We start from a 63-residue minibinder docked on chorismate mutase from an Actinomycetaceae species, the enzyme that turns chorismate into prephenate on the way to aromatic amino acids. Everything said here about structure and binding is computed, from predicted complexes judged at their interface, and nothing has been measured.

The target chain reads: MSGEGAQRHAEEERCTAELGALRARLDVLDSQLIELLGQRKQVTDAVGRLKDRYRLPARDMAREGVQHARIAELARAVGLDPEFAVRVHNVITSRAVADHQRISRASRAAQVDGDEREAGRAGAD

The starting binder reads: SEREEDAREFARLFRLWARANREELGVTPEEVERIARLAEEDEPRFFRELRRYGLEDFLYWLN

Here is the predicted structure of the unmutated complex.
Amino acid sequence: MSGEGAQRHAEEERCTAELGALRARLDVLDSQLIELLGQRKQVTDAVGRLKDRYRLPARDMAREGVQHARIAELARAVGLDPEFAVRVHNVITSRAVADHQRISRASRAAQVDGDEREAGRAGAD
Amino acid sequence: SEREEDAREFARLFRLWARANREELGVTPEEVERIARLAEEDEPRFFRELRRYGLEDFLYWLN
Repeated sequence: MSGEGAQRHAEEERCTAELGALRARLDVLDSQLIELLGQRKQVTDAVGRLKDRYRLPARDMAREGVQHARIAELARAVGLDPEFAVRVHNVITSRAVADHQRISRASRAAQVDGDEREAGRAGAD
Repeated sequence: SEREEDAREFARLFRLWARANREELGVTPEEVERIARLAEEDEPRFFRELRRYGLEDFLYWLN
């Protein structure tokens, strides 16, 4: 094996190791992103329960636009494309709204079942 | 309980939101703290105070 071949092989191993380290860092970042989304979901579920108790709609289109400017500003501060950040945030909040709608439907279904059982008992007299 | 945990989280988040936006909202630090405590002490009154001060946007900020 020539000295040139040995040097090229060593450089290829270093490149492979460096790419592997970068991939590992990305895996950690992705795990942290998913953990934050889980924590965010716990908060938005609590909001959904409050909205349900006070019969508030899950979505208010007039108010959703207010957050776009804030998200765009945050994106600029960290060097992220503002339009991309707003699109990602909209996916997240749309899921939250869907969860709020599910909470409200489940609560209403349970309330209807309870009302029917109570009406049945009263009717039996 | 779930409701008590929700109430603590609402109080914490309301303080954060109101402080970050206090100039735009026109509320004093004393008003913020008073309303935040209601989230744990008297939820129906907390909701009424949100409406009274025009702070319902808080609930949609948390989507």

The binder is a small bundle of helices, and its first helix does much of the touching. It lies near a helical stretch of the target running from R40 to Y54, a surface that mixes small and greasy residues (V43, A46, V47, L50) with basic ones (R49, K51, R53). On the binder's helix 1, E2 and D6 form salt bridges with the target's R49, F10 rests against A46, V47 and L50, and E9 and L13 both touch V43. R3 sits near the target's R53, positive facing positive. From helix 3, E43 pairs with R53 and hydrogen-bonds to Y54, while F47 leans on Y54. Near the C-terminus, D57 forms a salt bridge with the target's R63, Y60 covers K51, D60 and R63, L62 touches V47, and N63 hydrogen-bonds to R40 through its backbone and also to K51. Each mutant below is built on the best design so far, the incumbent.

With F10I, in the middle of helix 1, binding is predicted to come out stronger than for the starting design. The phenylalanine lies over A46, V47 and L50 of the target; the isoleucine keeps V47 and L50 and gives up A46. A likely reason is size: a compact aliphatic side chain seems to suit this greasy patch better than a broad ring. I10 is carried forward.

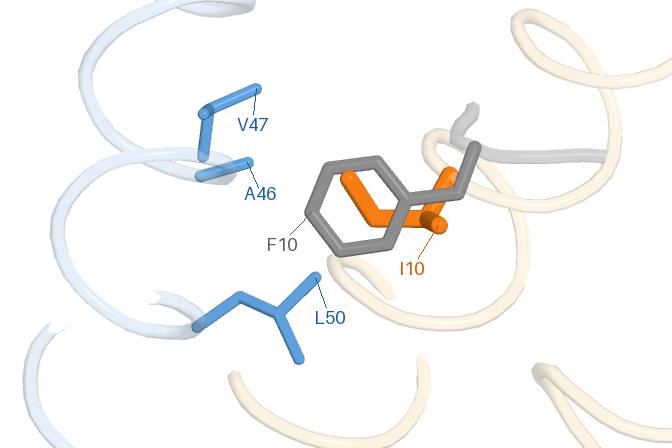
Close-up of F10I, with the old side chain in gray, the new one in orange and the target's A46, V47 and L50 in blue. Throughout, dashed lines are the polar contacts of just the one model drawn; the description keeps to bonds found in a majority of the models.

With F47M on helix 3 and N63P at the C-terminus, the association of this binder with the target seems, in the predictions, to improve. F47 touches the target's L50, Y54 and L56, and M47 keeps the first two. N63 gives up more: its backbone hydrogen bond to R40, its hydrogen bond to K51 and its contact with V97 all go, and P63 rests on T44 instead. The contact list alone doesn't explain the gain, and the two swaps can't be separated here. Both stay in the incumbent.

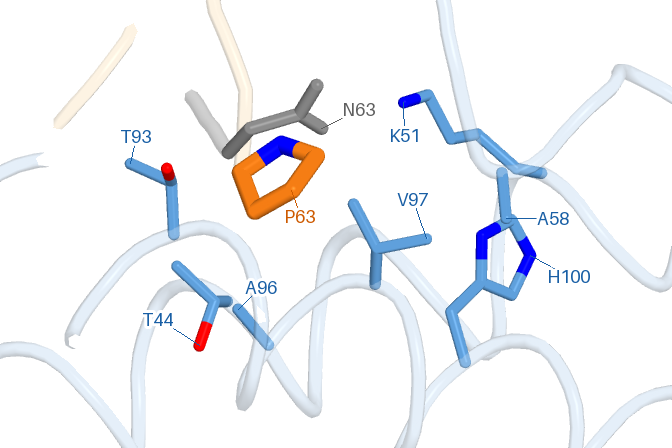
Close-up of N63P, with the target's T44, K51, A58, T93, A96, V97 and H100.

Relative to the incumbent, I10W is predicted to make the interaction with the target much weaker. I10 sits against A46 and L50 of the target at this stage, but the model can't settle on a position for the tryptophan, so there are no new contacts to read. The simplest inference is bulk: tryptophan is larger still than the phenylalanine that began here. The isoleucine stays.

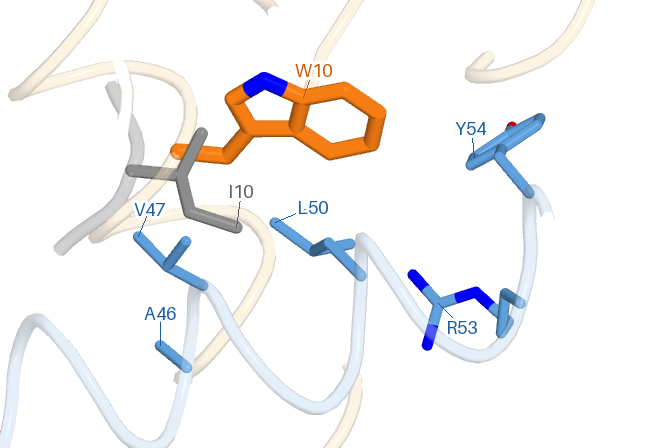
Close-up of I10W, with the target's A46, V47, L50, R53 and Y54.

With Y60G, on the binder's helix 4, binding is predicted to come out stronger than for the incumbent. The tyrosine covers D60 and R63 of the target, and the glycine, having no side chain, leaves only a trace of contact there. Elsewhere E9 now reaches A46, and the backbone of W61 hydrogen-bonds to the target's R63. It may be that removing the bulky ring lets neighboring residues settle better, though the contacts only hint at it. G60 joins the incumbent.

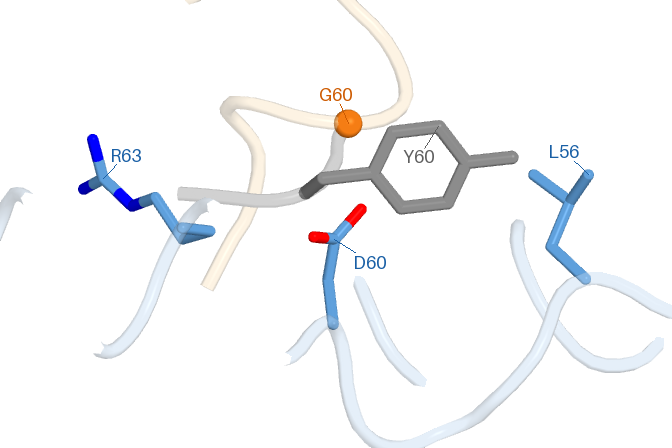
Close-up of Y60G, with the target's L56, D60 and R63.

With E9I and L13N on helix 1 and A39M on helix 2, the association of this binder with the target seems, by prediction, to improve. E9 touches only A46 beforehand, whereas I9 spreads over Q42, V43 and A46. N13 keeps the leucine's contact with V43, and M39 finds L50, where the alanine has no lasting partner. I10 regains A46, M47 touches L50, and the backbone of P63 now hydrogen-bonds to R40. Against that, L59 leaves L56, P63 leaves T44, and the W61 backbone loses its bond to R63. A plausible reason for the gain is the extra nonpolar contact from I9 and M39, but the three swaps arrive together and share the credit. All three are kept.

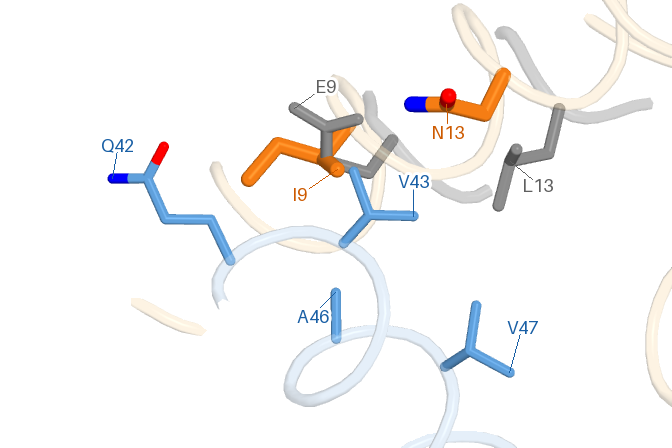
Close-up of E9I and L13N, with the target's Q42, V43, A46 and V47.

Relative to the incumbent, the combination of I10V, N13W and L59R is predicted to make the interaction with the target weaker. I10 reaches A46, V47 and L50 of the target, and the shorter valine holds only A46. W13 touches V43 just as N13 does, so its extra size buys no new partner. On helix 4, L59 has only light contact with the target, and R59 lies against R63, another positive charge. W61 gains V47 while L62 loses it. The reduced reach of V10 is one likely contributor, but no single swap can be blamed. None is kept.

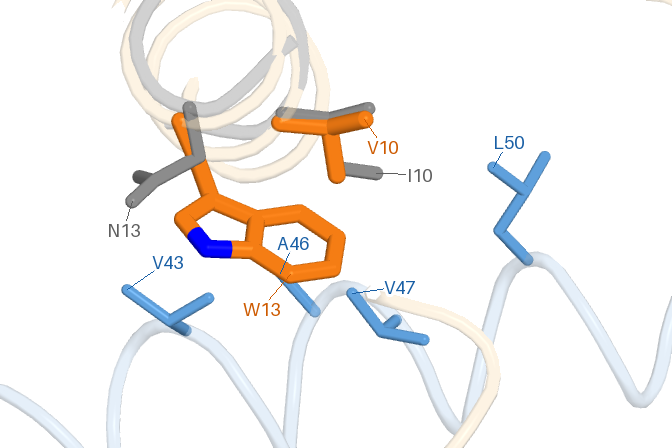
Close-up of I10V and N13W, with the target's V43, A46, V47 and L50.

With E2L and D6K on helix 1 and D57I on helix 4, binding is predicted to come out far weaker than for the incumbent. In the incumbent, E2 and D6 both form salt bridges with the target's R49, and D57 forms one with R63. The model places none of the three replacements with any confidence. The charge change offers a reasonable explanation: three acids facing arginines disappear, and one of them becomes a lysine. How the damage divides among them is unknown, and the incumbent stands.

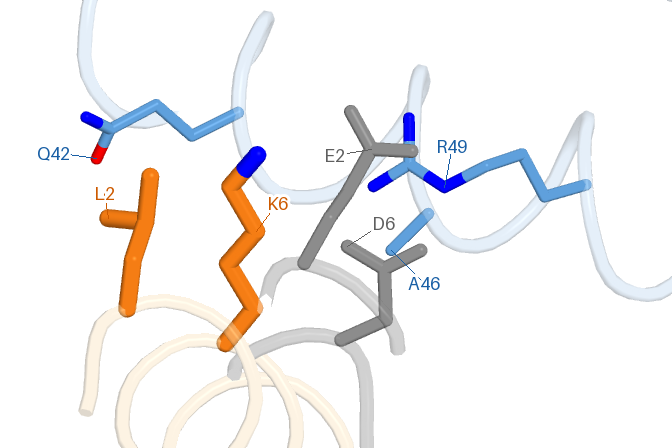
Close-up of D6K and E2L, with the target's Q42, A46 and R49.

With D6F on helix 1 and M47Y on helix 3, the association of this binder with the target seems, in the predictions, to deteriorate badly. D6 touches A46 and pairs with R49, and M47 rests on L50 and Y54. Neither new aromatic side chain gets a dependable position. Phenylalanine can't replace the lost negative charge opposite R49, which probably matters, but the tyrosine may be equally at fault. Both swaps are dropped.

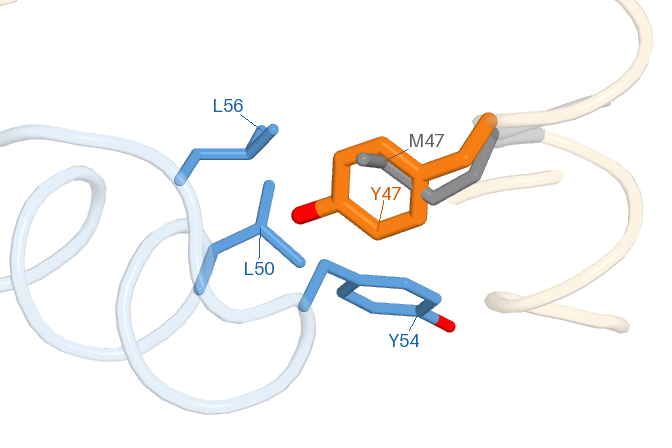
Close-up of M47Y, the variant laid onto the earlier design's pose, with the target's L50, Y54 and L56.

Relative to the incumbent, I10E together with N13L is predicted to make the interaction with the target much weaker. E10 still touches L50 and gains a salt bridge with the target's R53, but it gives up A46 and V47. L13 keeps V43. Further off, E43 and M47 both lose L50, and the P63 backbone loses R40; L59 regains L56, P63 regains T44, and the W61 backbone again bonds to R63. Putting a charge into a greasy patch is a likely cost that the new salt bridge doesn't repay, though N13L clouds the reading. The incumbent is unchanged.

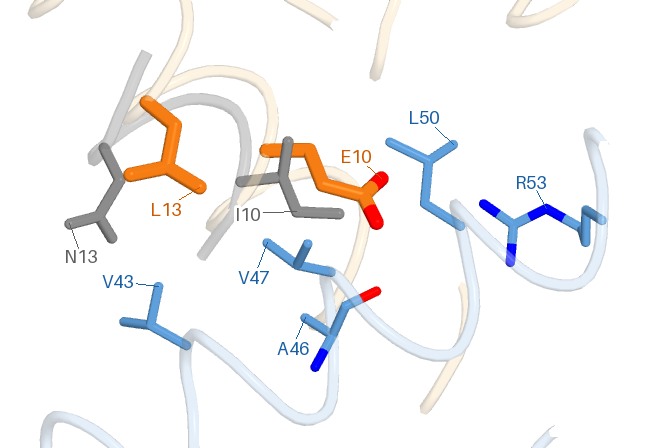
Close-up of I10E and N13L, with the target's V43, A46, V47, L50 and R53.

With E2A, D6S and I9L, all on helix 1, binding is predicted to come out far weaker than for the incumbent. A2 has no lasting contact with the target, so the salt bridge from E2 to R49 is gone. S6 still hydrogen-bonds to R49, but it carries no charge and loses A46. L9 holds Q42 and V43 and also lets go of A46. The loss of both acids near R49 is the likeliest reason, although I9L may add to it. The three are discarded.

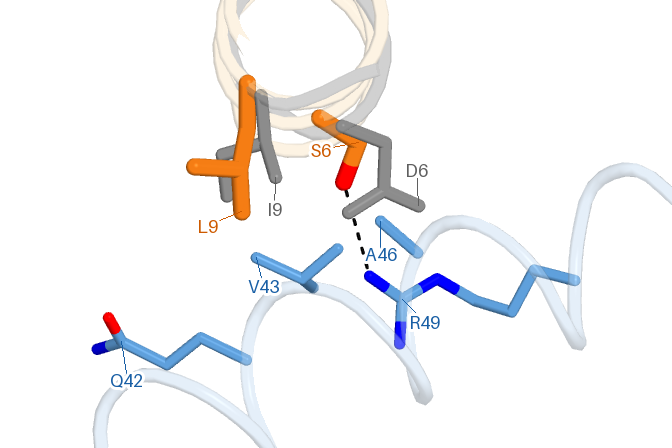
Close-up of I9L and D6S, with the target's Q42, V43, A46 and R49.

With L62Y, in the C-terminal loop, the association of this binder with the target seems, by prediction, to hold. L62 rests on V47. Y62 spreads thinly over T44, V47, K51, Q67 and R70 without pressing firmly on any of them. Perhaps the wider but looser reach offsets the lost leucine contact. With nothing gained, L62 stays.

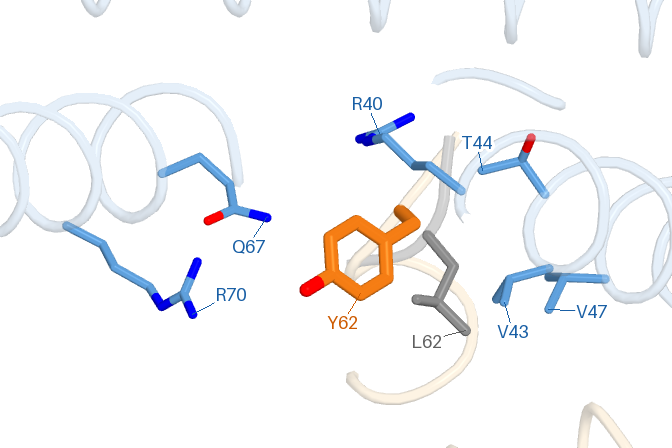
Close-up of L62Y, with the target's R40, V43, T44, V47, Q67 and R70.

Relative to the incumbent, D6I is predicted to make the interaction with the target much weaker. This swap is alone, so the result belongs to position 6. The aspartate touches A46 and pairs with R49, while the isoleucine has no position the model trusts. Losing the negative charge beside an arginine is the natural inference. D6 remains.

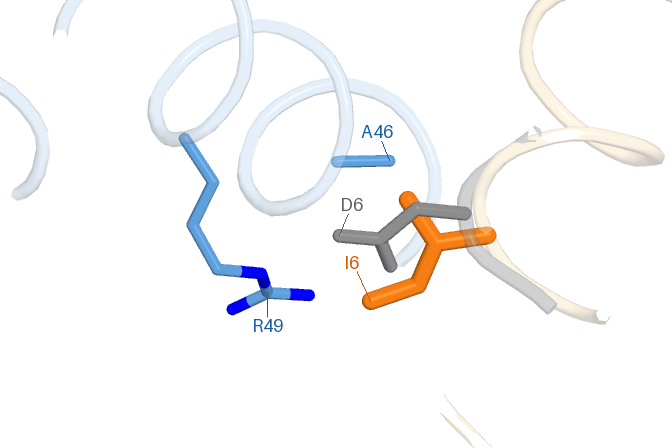
Close-up of D6I, the variant laid onto the earlier design's pose, with the target's A46 and R49.

With W61Y, on helix 4, binding is predicted to come out about equal to the incumbent. The tryptophan only grazes the target's Q67. The tyrosine does more on paper: it lies against Q67 and R70, hydrogen-bonds to R70, and its backbone bonds to Q67. Why these additions bring no predicted benefit isn't clear from the contacts. W61 is retained.

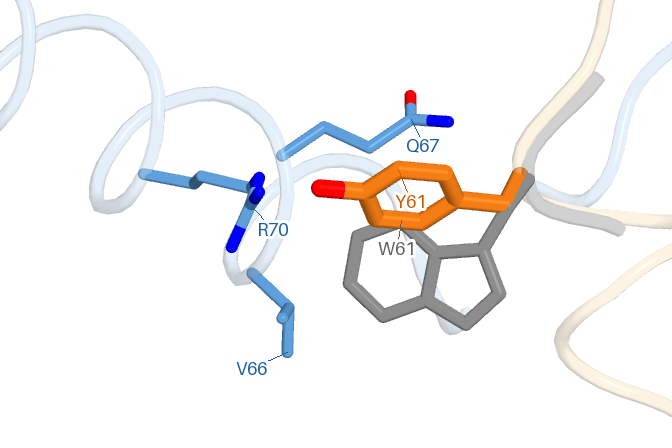
Close-up of W61Y, with the target's V66, Q67 and R70.

With I10W on helix 1 and P44W on helix 3, the association of this binder with the target seems, in the predictions, to deteriorate badly. I10 touches A46, V47 and L50, P44 has slight contact with Y54, and neither tryptophan settles into a reliable place. I10W has already done large predicted harm by itself, so its bulk probably contributes here too; what P44W adds can't be told. The incumbent stands.

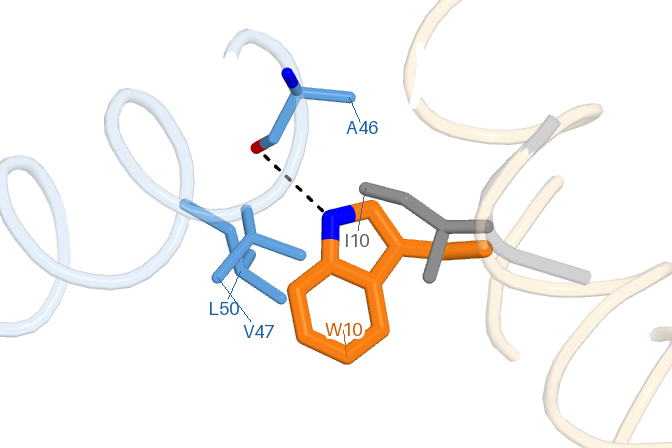
Close-up of I10W, with the target's A46, V47 and L50.

Relative to the incumbent, I10A is predicted to make the interaction with the target much weaker. Again the swap is alone. Isoleucine's contacts with A46, V47 and L50 all vanish, and the alanine makes no lasting ones. The small side chain is probably just too short to fill the space. I10 stays.

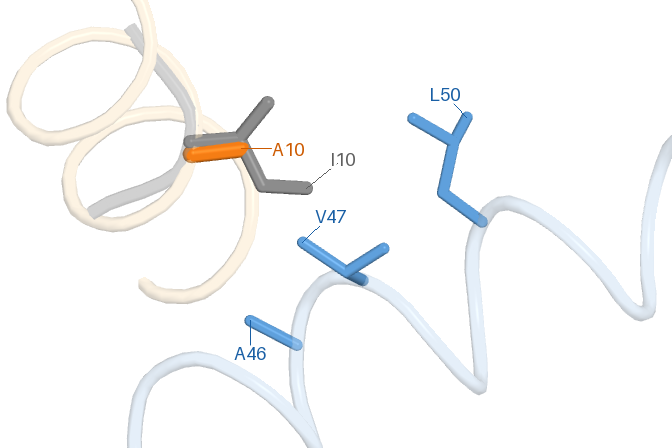
Close-up of I10A, with the target's A46, V47 and L50.

With D6R on helix 1 and P63V at the C-terminus, binding is predicted to come out far weaker than for the incumbent. R6 touches Q42 and V43 but sits near R49 with the same charge, and E2 loses its own contact and salt bridge with R49. R3 also leaves R53. V63 looks favorable by itself: its backbone keeps the hydrogen bond to R40, and its side chain adds T93 and V97. E56 gains the target's L56, and L59 gains K51. Repulsion between arginines is the likely culprit, but V63 is never tested apart from D6R. Both swaps are dropped.

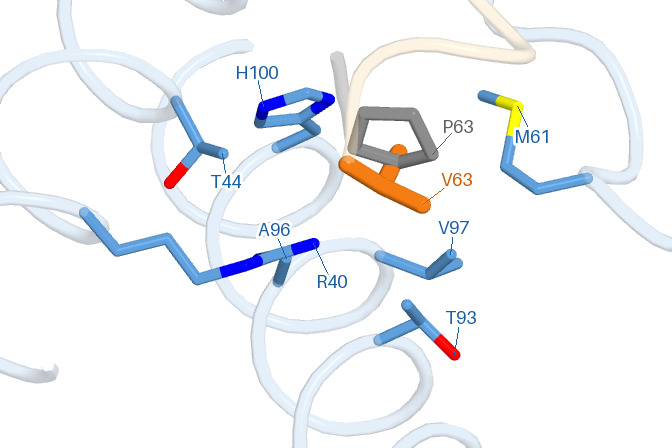
Close-up of P63V, with the target's R40, T44, M61, T93, A96, V97 and H100.

With M47F, on helix 3, the association of this binder with the target seems, by prediction, to deteriorate badly. This lone swap restores the starting residue in the newer background. F47 touches the same L50 and Y54 as M47, so the difference lies elsewhere: I10 loses V47, M39 loses L50, and the P63 backbone loses R40. The gains are P63 on T44 and backbone hydrogen bonds from W61 and L62 to the target's R63. A stiff ring may fit less easily among these neighbors than a flexible methionine. M47 is kept.

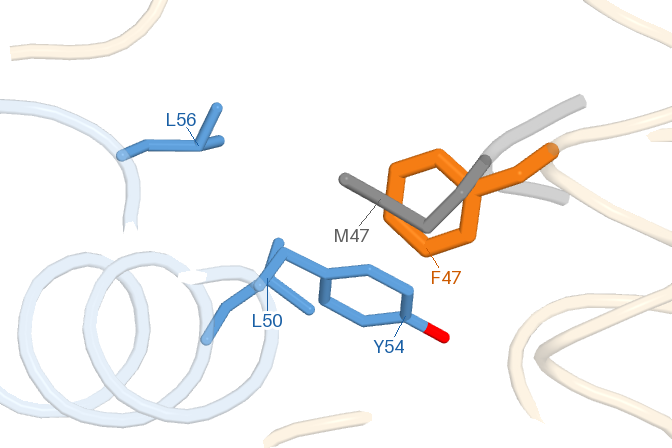
Close-up of M47F, with the target's L50, Y54 and L56.

Relative to the incumbent, the trio of R3E on helix 1 with E43M and P44F on helix 3 is predicted to make the interaction with the target much weaker. E3 turns a like-charge approach to R53 into a salt bridge, and F44 lies on Y54. M43 holds L50 and Y54 but loses the glutamate's salt bridge with R53 and its hydrogen bond to Y54. Losing those polar links may outweigh the gains, yet the three swaps can't be pulled apart. None is carried forward.

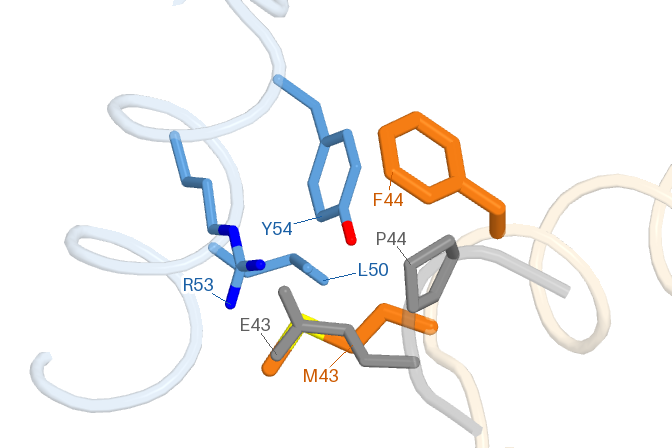
Close-up of E43M and P44F, with the target's L50, R53 and Y54.

With G60A, on helix 4, binding is predicted to come out about equal to the incumbent. The glycine only brushes D60 and R63 of the target, and the alanine's methyl group rests on D60. So small an addition probably changes too little to matter. G60 stays.

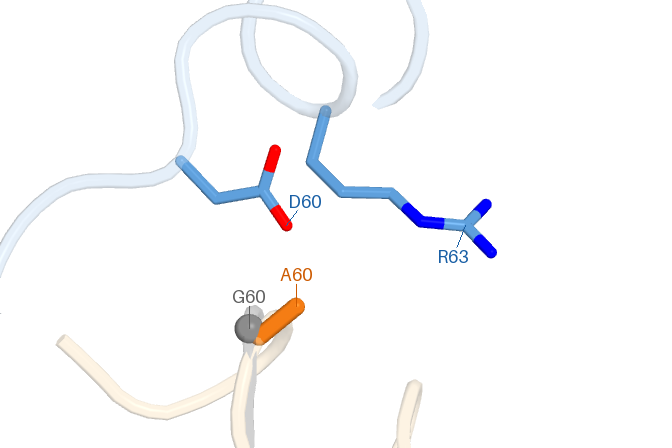
Close-up of G60A, with the target's D60 and R63.

The best design overall is therefore the one carrying F10I, F47M, N63P, Y60G, E9I, L13N and A39M, and it is predicted to bind far more strongly than the start.

The final binder reads: SEREEDARIIARNFRLWARANREELGVTPEEVERIARLMEEDEPRFMRELRRYGLEDFLGWLP

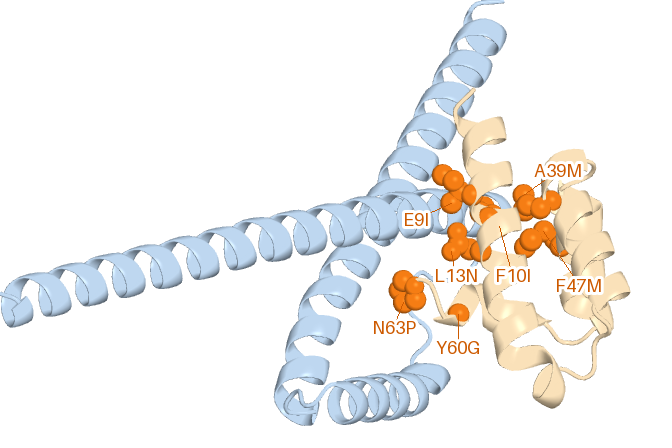
The whole final complex, with the target in pale blue, the binder in pale orange and the side chains that differ from the start as orange spheres.

What does this target want from a binder? The predictions favor a first helix with two faces. One carries acids toward the target's R49. D6 is the firmest case, since every replacement tried there (lysine, phenylalanine, serine, isoleucine, arginine) comes with a large predicted loss, and isoleucine does so alone. E2 plausibly helps, but it is only changed alongside D6. The other face is greasy and centers on I10, over A46, V47 and L50. Tryptophan is too big and alanine too small when tested alone, phenylalanine is poorer than isoleucine, and valine and glutamate fare badly in company. I9 probably extends this patch, though its arrival is shared with two other swaps.

On helix 3, the predictions favor a flexible methionine at position 47, against L50 and Y54; phenylalanine there is costly by itself. An acid at position 43, facing R53 and Y54, and another at position 57, facing the target's R63, both look worth keeping, but each is tested only in combination. Positions 60, 61 and 62 look more forgiving: glycine and alanine are equivalent at 60, and a tyrosine at 61 or 62 changes little. At position 63, proline arrives with a gain but is never isolated.

What the predictions advise against is removing the acid opposite R49, adding positive charge there, or putting an oversized, undersized or charged side chain at position 10. They also warn against judging by contacts alone, since several mutants gain contacts or even a salt bridge and still come out no better.